The target was a carrier domain-containing protein from Gammaproteobacteria.

Target sequence: MENVIRSYLNDLLEMDTETLQDDNNLIEYGLNSLALMFILEKLSARTKKKLNYADFVNNPTIKDWVNIIARAQQM

Starting antibody Fv, numbered sequentially along each chain, with its residues always marked VH or VL: VH: QVKLVESGGGVVQPGRSLRLSCEASGFTFSKYFMHWVRQAPGKGLEWVAVITSNGTIKYYADSVKGRFTISRDNSKNTVFMQMDSLRAEDTAVYYCHRDGIRAVQEFQYWGQGTLVTVSS VL: DIQMTQSPSTLSASVGDRVTITCRASQSVYTNVAWYQQKAGKAPKLLIYKASTLQSGVPSRFSGSGSETDFTLTISSLQPDDVATYYCQQYSYLPFTFGQGTKVEIK

A model of the two together, with the target as the first chain:
């Protein structure tokens, strides 16, 4: 899942995502709400789970996103 | 040629409902996010709602949350806004616009707008 | 919600003048700011996105700058065609929010 998220971020951020630590705040690295909605649409389609924008924007790190998705997949 | 045409505006009494449509042509509609933005007469712009390309993610301004519903039908190249429990403060020209995917804003286009008047 | 505060509300200038419009965000929006031009009776038109990137087809006399909370739209030499109302918008966080607008007039 982390590699999938990093792949989407490569399309959206003006940086090498290999330099991102999984606890870096993605909004500080240029993530905006349109890009976040795009990632959510892609992740919801891939996981077949409903994912909430508020959960992701309030926890804007790769580490937290992986944990949110893992929790949704257990339901 | 990219074209967006809003329709469904009119004069309605407070508490009533109205449904706006925005028909798109000249581009691959299913690849783009769609927004509604409104402008009260003589006032500034207010963002209202956004819907993602496949329609699964939606977000609303607090002023309309719970009363308005954005939706889309990609087979008809149309975005909708169902407006329930209308109030006088909802009186505005309503614009739909296509936004760029990710940061490619060069694809942004706006319709001409449709007027909604809510008055007793 | 992030408040965007534009200044001035109304601006009158002569043809050829340099015009500066400012927009201040109530918290950091990084560079996720767009500027729009709206002429009377028309839909808004995107001028600038990502604080400083000029939209295709927009005259080069328009420029944008800023980051974090303070943003500026500049018209280097005002033309009659630039009579309009200008809006900033942040798109870092939902809900997206516009400034209240700046009406630009020719003296």
């Amino acid at each position: 899942m982390e590699n999938v998220i990093r792949s989407y971020l490569n399309d959206l951020l003006e940086m090498d995502t290999e330099t991102l630590q999984d606890d870096n705040n993605l909004i500080e690295y240029g993530l905006n709400s349109l890009a976040l909605m795009f990632i959510l649409e892609k992740l919801s389609a891939r996981t077949k789970k409903k994912l909430n924008y508020a959960d992701f924007v309030n926890n804007p790190t790769i580490k937290d996103w992986v944990n949110i998705i893992a929790r949704a997949q257990q339901m | 040629q990219v074209k967006l045409v809003e329709s469904g505006g009119g004069v309605v009494q407070p508490g009533r409902s109205l449904r706006l449509s925005c028909e798109a042509s000249g581009f691959t509609f299913s690849k783009y996010f769609m927004h509604w933005v409104r402008q009260a007469p003589g006032k500034g712009l207010e963002w209202v709602a956004v819907i993602t390309s496949n329609g699964t993610i939606k977000y609303y301004a607090d002023s309309v949350k719970g009363r308005f519903t954005i939706s889309r039908d990609n087979s008809k190249n149309t975005v909708f806004m169902q407006m329930d429990s209308l109030r006088a403060e909802d009186t505005a020209v309503y614009y739909c616009h296509r936004d760029g995917i990710r940061a490619v804003q060069e694809f942004q286009y706006w319709g001409q707008g449709t007027l909604v008047t809510v008055s007793s | 919600d992030i408040q965007m505060t534009q200044s001035p509300s109304t601006l009158s200038a002569s043809v050829g003048d340099r015009v500066t419009i400012t927009c201040r965000a109530s918290q950091s929006v990084y560079t996720n700011v767009a500027w729009y031009q709206q002429k009377a009776g028309k839909a808004p038109k995107l001028l600038i996105y990502k604080a400083s990137t000029l939209q295709s087809g927009v005259p080069s006399r328009f420029s944008g700058s800023g980051s974090e909370t303070d943003f500026t739209l500049t018209i280097s030499s005002l033309q009659p065609d630039d009579v309009a109302t200008y809006y900033c918008q942040q798109y870092s966080y939902l809900p997206f929010t516009f400034g209240q607008g700046t009406k630009v007039e020719i003296k």

All structures and binding effects here are model predictions, and experiments might show otherwise.

Round 1 combined VH F33Y/N54E with VL T53S. VH F33 had packed against target L34, M37 and F38, VH N54 had hydrogen-bonded through its backbone to E41, and VL T53 had no steady contact. The predicted effect was negative, so the starting design remained the parent sequence. The variant could not be placed confidently on the target, leaving no contacts to explain why.

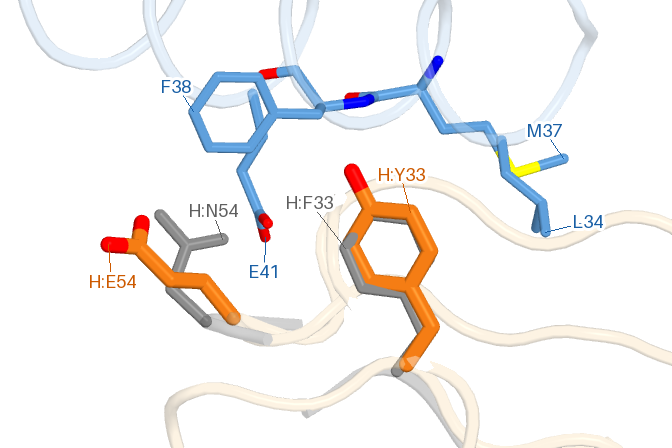
VH F33Y/N54E near target L34, M37, F38 and E41, with old side chains gray, new ones orange and target residues blue. Dashes in these pictures mark polar contacts in a single prediction; a bond that most other predictions lack is treated as absent in the text.

Round 2 paired VH D99V with VL F96W, both in third CDR loops. The aspartate had grazed target L34, and the phenylalanine had packed on S33 and L34. Predicted affinity was higher, and this became the parent sequence. The tryptophan still packed on L34 and now hydrogen-bonded to S33, while the valine remained marginal. Either the new bond or the removal of a charge beside hydrophobic L34 may have helped.

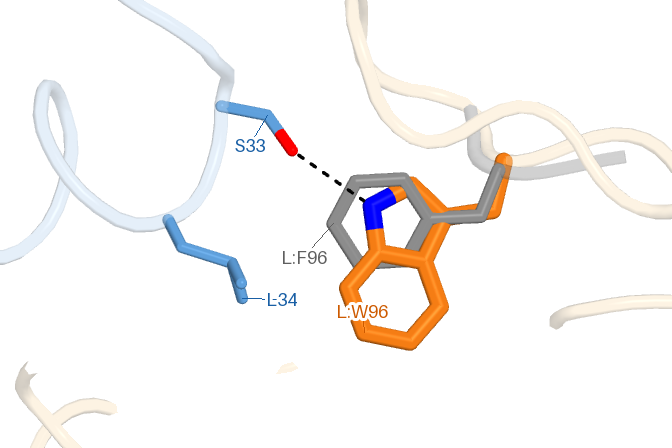
VL F96W beside target S33 and L34.

In round 3, VH F33L/G55R/Y59L replaced residues that had lain against target M37 and F38, skirted E41, and packed on Y53, respectively. The variant was a poorer predicted binder and was dropped. VH L59 reached both M37 and Y53, but VH L33 lost F38 and VH R55 found no steady partner. VH T52 also lost its bond to E41, although VH S53 gained one. Thinner coverage of this helix may have contributed.

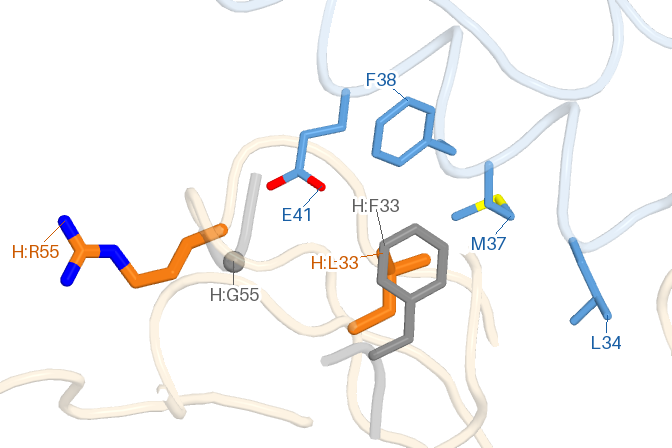
VH F33L/G55R with target L34, M37, F38 and E41.

Round 4 introduced VH F107Y and VL Y30E/S92D. VH F107 had packed on target L34, VL Y30 had covered I27 and E28, and VL S92 had shared a backbone hydrogen bond with S33. These changes were predicted to weaken binding and were discarded. The backbone bond survived, but VH Y107 left L34 and VL E30 only brushed its neighbours. Lost packing and added negative charge near E28 were plausible causes.

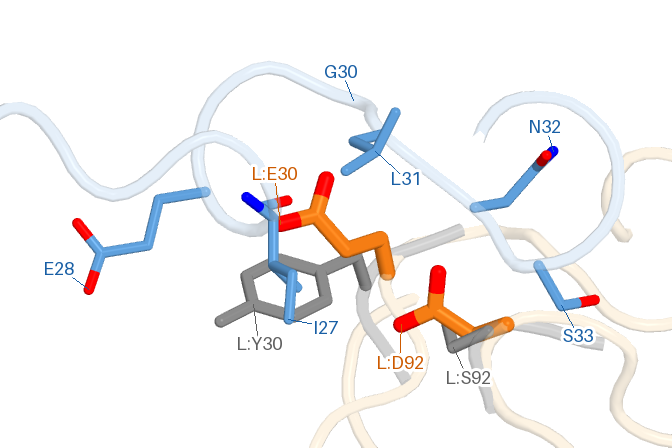
VL S92D/Y30E facing target I27, E28 and G30 to S33.

Round 5 tested VH F33Q/I57L with VL S92L. VH F33 had contacted target M37 and F38, VH I57 had rested on M37, L40 and E41, and VL S92 had offered only its backbone bond. Predicted affinity was much higher, giving a new parent sequence. VL L92 kept that bond and added packing on target I27 and N32, whereas VH Q33 touched the target only lightly and VH L57 gave up M37. The added nonpolar contact was an attractive explanation, though no change was tested alone.

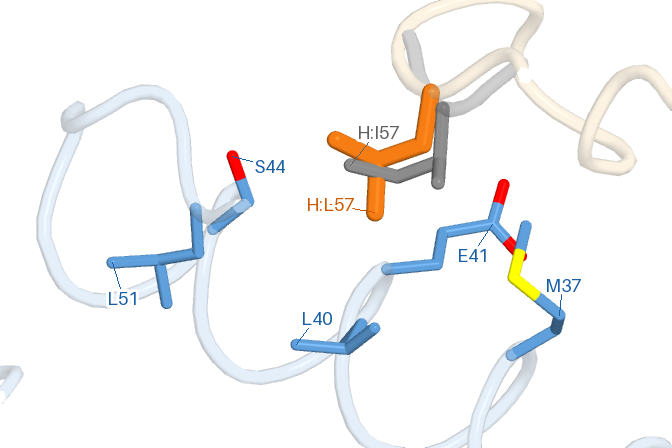
VH I57L among target M37, L40, E41, S44 and L51.

Round 6 made VH Q33Y/I101V and VL Y30R. The glutamine had skimmed target L34, M37 and F38, the isoleucine had packed on F38, and the tyrosine on I27 and E28. Predicted binding was essentially unchanged, and the parent sequence stayed. VH V101 held F38, VH Y33 hydrogen-bonded to E41 and the backbone of M37 and F38, and VL R30 bonded to the backbone of I27 and E28. Such bonds may only have repaid the cost of displacing water.

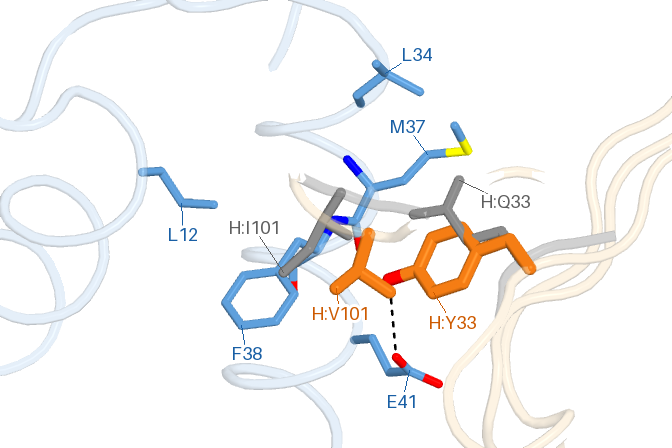
VH Q33Y/I101V with target L12, L34, M37, F38 and E41.

Round 7 brought in VH L57P/Y59F/R102E. The original residues had packed on target L40 and E41, leaned on Y53, and bonded to the backbone of D11, respectively. The predicted effect was neutral, and none was kept. The proline packed on M37 and L40, the phenylalanine retained Y53, and the glutamate made no steady contact. Neither the hydroxyl of VH Y59 nor the bond to D11 appeared essential.

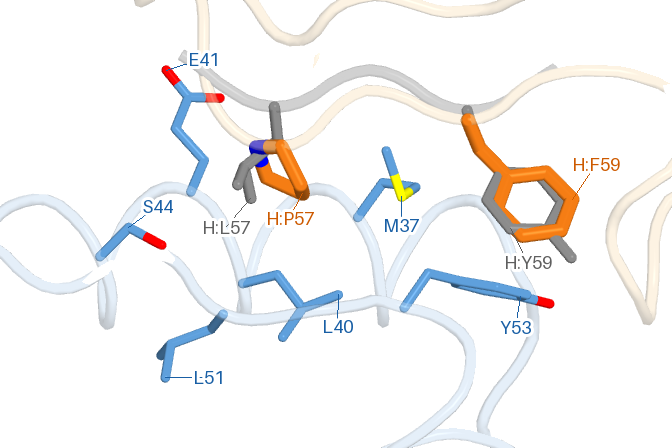
VH L57P/Y59F near target M37, L40, E41, S44, L51 and Y53.

In round 8, VH G55A/V104I enlarged two residues that had just reached target E41 and L34, respectively. Predicted affinity stayed about level, so the parent sequence was retained. The alanine had no steady contact, the isoleucine still only grazed L34, and VH F107 lost its packing there. Both changes probably lay too far toward the rim to matter much.

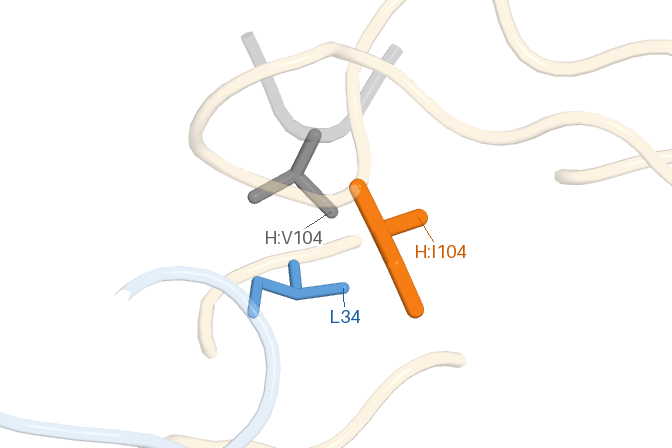
VH V104I beside target L34.

Round 9 joined VH I101L to VL L94Q. VH I101 had packed on target F38, while VL L94 had spanned S33, M37 and Y53 and bonded to Y53 through its backbone. The pair was expected to reduce affinity sharply and was rejected. VH L101 lost F38, VL Q94 kept only packing on Y53, and both VH F107 and VL W96 came off L34. A polar amide likely suited this hydrophobic patch poorly, although the altered shape at VH 101 could have shared the blame.

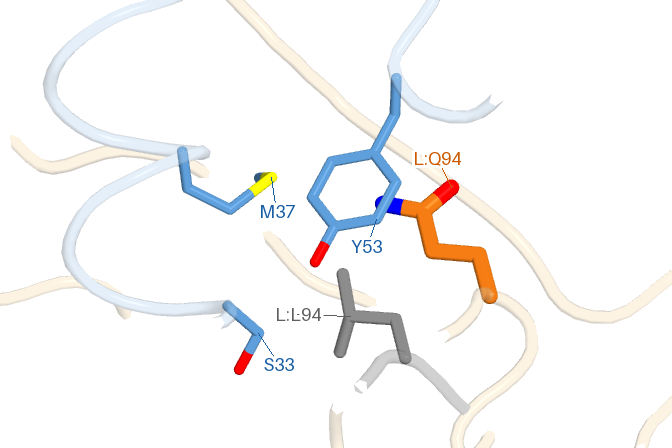
VL L94Q with target S33, M37 and Y53.

Round 10 revisited VH Q33Y, now with VL K50A. The glutamine had lightly touched target L34, M37 and F38, and the lysine had grazed E14. The result was a far poorer predicted binder and was set aside. VH Y33 again made several hydrogen bonds, while VL A50 touched nothing steadily, so the contacts did not explain the size of the loss. Since the tyrosine had been tolerated in round 6, suspicion fell on removing the lysine, which had formed a salt bridge with E14 in the starting design.

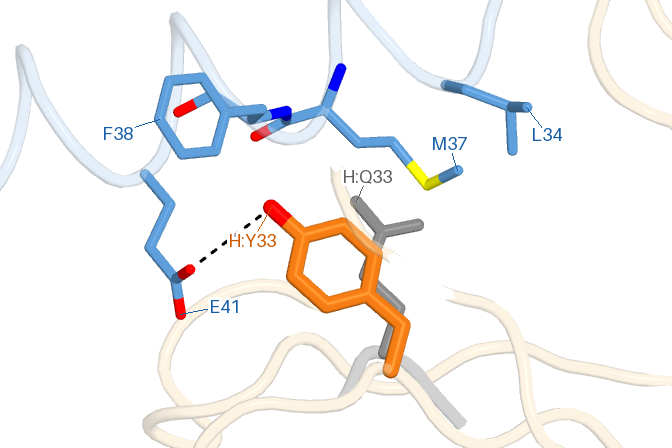
VH Q33Y against target L34, M37, F38 and E41.

Round 11 combined VH T52R/G55H with VL L92N. VH T52 had packed on target E41, VH G55 had skirted it, and VL L92 had covered I27 and N32. The predicted effect was strongly negative, and the parent sequence stood. The arginine gained a salt bridge with E41 and packing on M37 and F38, but the histidine found no partner and the asparagine kept only the backbone bond to S33. Losing the leucine's packing may have mattered, as round 5 suggested, though the bulkier VH residues could also have been costly.

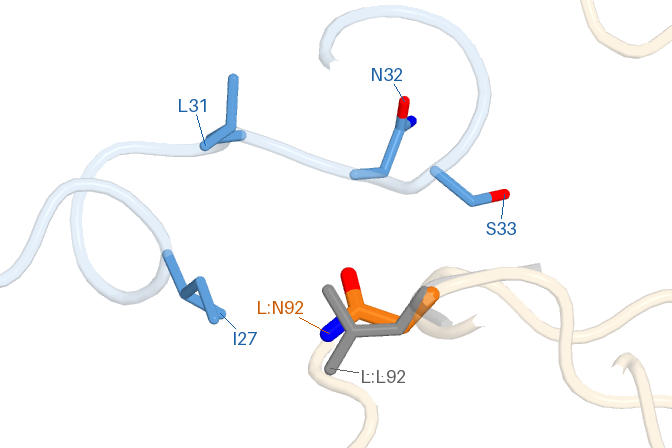
VL L92N near target I27, L31, N32 and S33.

Round 12 tested VH N54D/R102P with VL Y93I. VH N54 had packed on and bonded to target E41, VH R102 had engaged D11, and VL Y93 had rested on I27 and V57. This set was predicted to strengthen binding and became the parent sequence. The aspartate kept its backbone bond despite the like charge of E41, the proline brushed F38, and the isoleucine retained only V57. These contacts hardly explained a gain, but VH Q33 now packed on M37 and hydrogen-bonded to its backbone and to E41. The proline may also have stiffened CDR-H3.

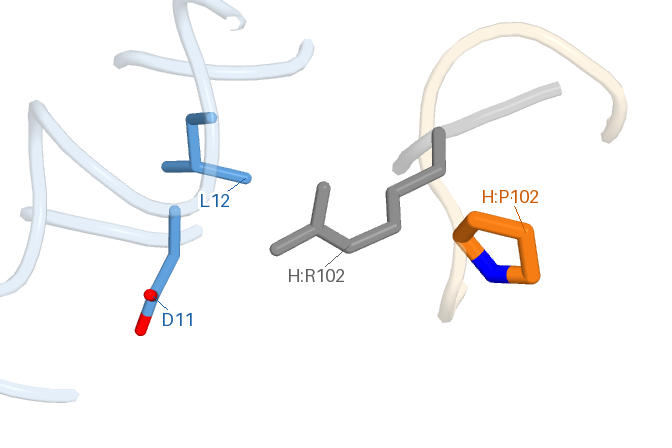
VH R102P with target D11 and L12.

Round 13 made VH T56S/A103L/F107L. The threonine had grazed target S44 and K50, the alanine had no steady contact, and the phenylalanine had packed on L34. No clear shift in affinity was predicted, and the changes were not kept. The serine behaved like the threonine, VH L107 preserved the L34 contact, and VH L103 reached L12 and E14. That peripheral packing apparently added little.

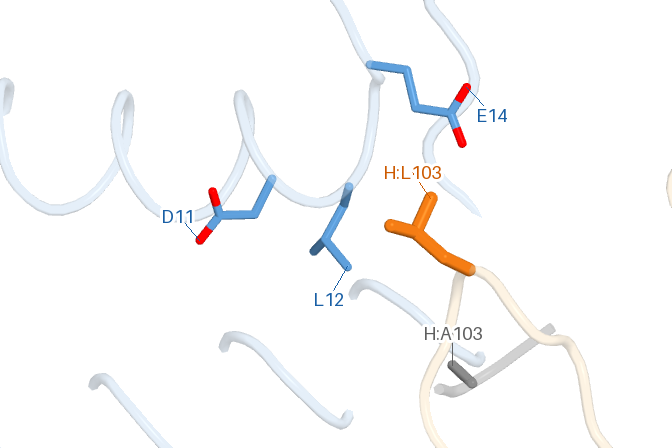
VH A103L near target D11, L12 and E14, with the old binder laid onto the new pose.

In round 14, the changes were VH S53T/A103K and VL Y30N. The serine had bonded to target E41 through backbone and side chain, the alanine had been free, and the tyrosine had covered I27 and E28. The variant matched the parent sequence in predicted binding and did not replace it. VH T53 preserved both bonds, VH K103 reached D11 and L12, and VL N30 traded packing for a bond to the I27 backbone. Small gains and losses may have cancelled.

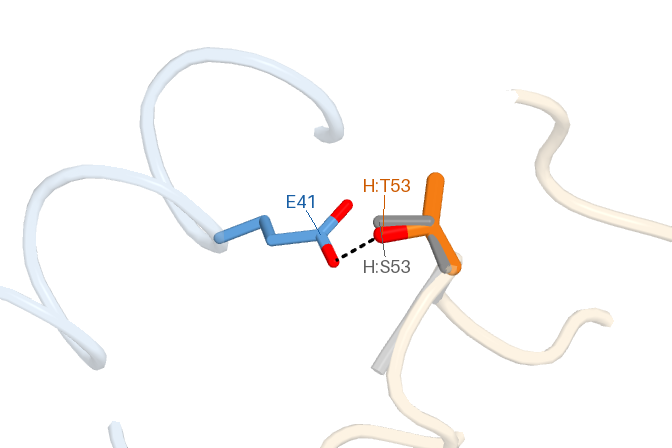
VH S53T beside target E41.

Round 15 introduced VH Q33V/L57W/A103I. The glutamine had bonded to target M37 and E41, the leucine had packed on L40, S44 and K50, and the alanine again had no partner. Predicted affinity was much lower, and the variant was abandoned. The valine lost both bonds, the isoleucine made no steady contact, and the tryptophan lay across M37, L40 and Y53. Its bulk may have crowded its neighbours, since VH Y59, VL I93 and VL L94 all lost packing.

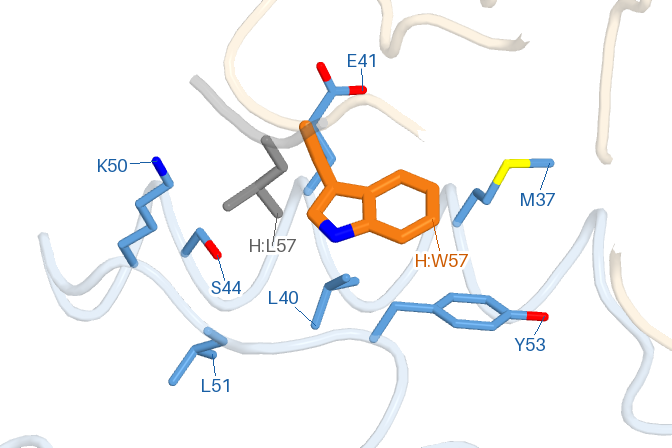
VH L57W among target M37, L40, E41, S44, K50, L51 and Y53.

Round 16 paired VH S53K/Y59R with the reversion VL W96F. The old residues had bonded to target E41, packed on Y53, and bonded to S33, respectively. These changes were expected to reduce affinity and were not adopted. The lysine formed a salt bridge with E41 and the arginine packed on M37 and Y53, but VL F96 packed on S33 and L34 without a hydrogen bond, and VH Q33 lost both of its bonds. The salt bridge seemingly could not offset those losses.

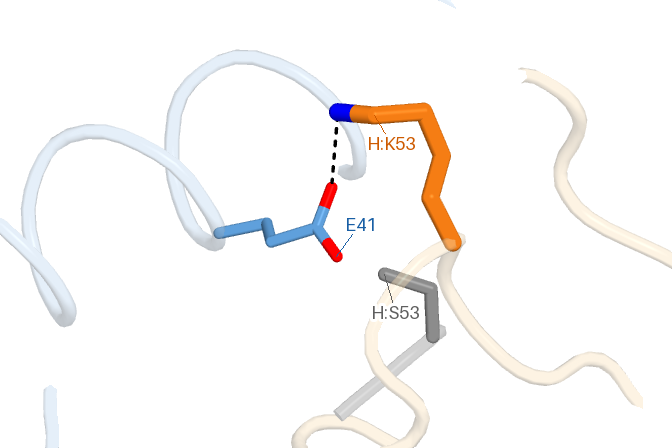
VH S53K facing target E41.

The best design was therefore the one from round 12, a far better predicted binder than the start, with a confidently modelled interface. It carried VH F33Q/N54D/I57L/D99V/R102P and VL S92L/Y93I/F96W.

Final sequences: VH: QVKLVESGGGVVQPGRSLRLSCEASGFTFSKYQMHWVRQAPGKGLEWVAVITSDGTLKYYADSVKGRFTISRDNSKNTVFMQMDSLRAEDTAVYYCHRVGIPAVQEFQYWGQGTLVTVSS VL: DIQMTQSPSTLSASVGDRVTITCRASQSVYTNVAWYQQKAGKAPKLLIYKASTLQSGVPSRFSGSGSETDFTLTISSLQPDDVATYYCQQYLILPWTFGQGTKVEIK

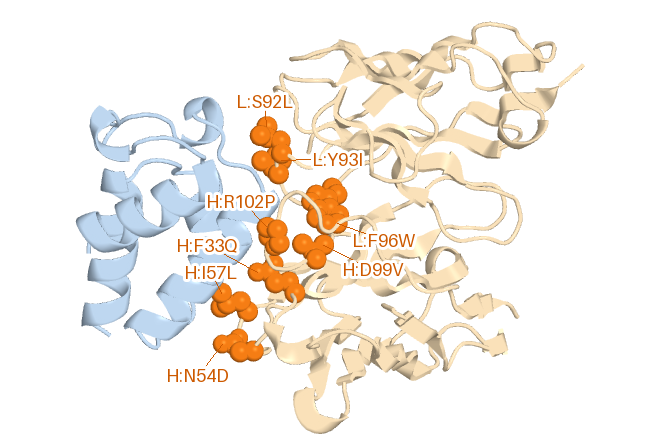
The final complex, with the target pale blue, the binder pale orange and side chains that differ from the start as orange spheres.

Overall, the predictions favored a largely hydrophobic CDR-L3 anchored around target S33. VL Y91 and VL L92 supplied backbone bonds to S33, and VL W96 added a side-chain bond. Leucine suited VL 92, over target I27 and N32, and VL 94, over M37 and Y53. On the VH side, they favored compact polar residues at positions 33 and 52 to 54 around target E41, a modest nonpolar residue at 57 against L40, an aromatic ring at 59 against Y53, and phenylalanine or leucine at 107 against L34.

Designs fared worse with polar replacements for the two VL leucines, tryptophan at VH 57, added acids near target E28, or loss of VL K50, and new salt bridges to E41 did not rescue their variants. Because every round altered several residues, these preferences remained inferences from combined changes.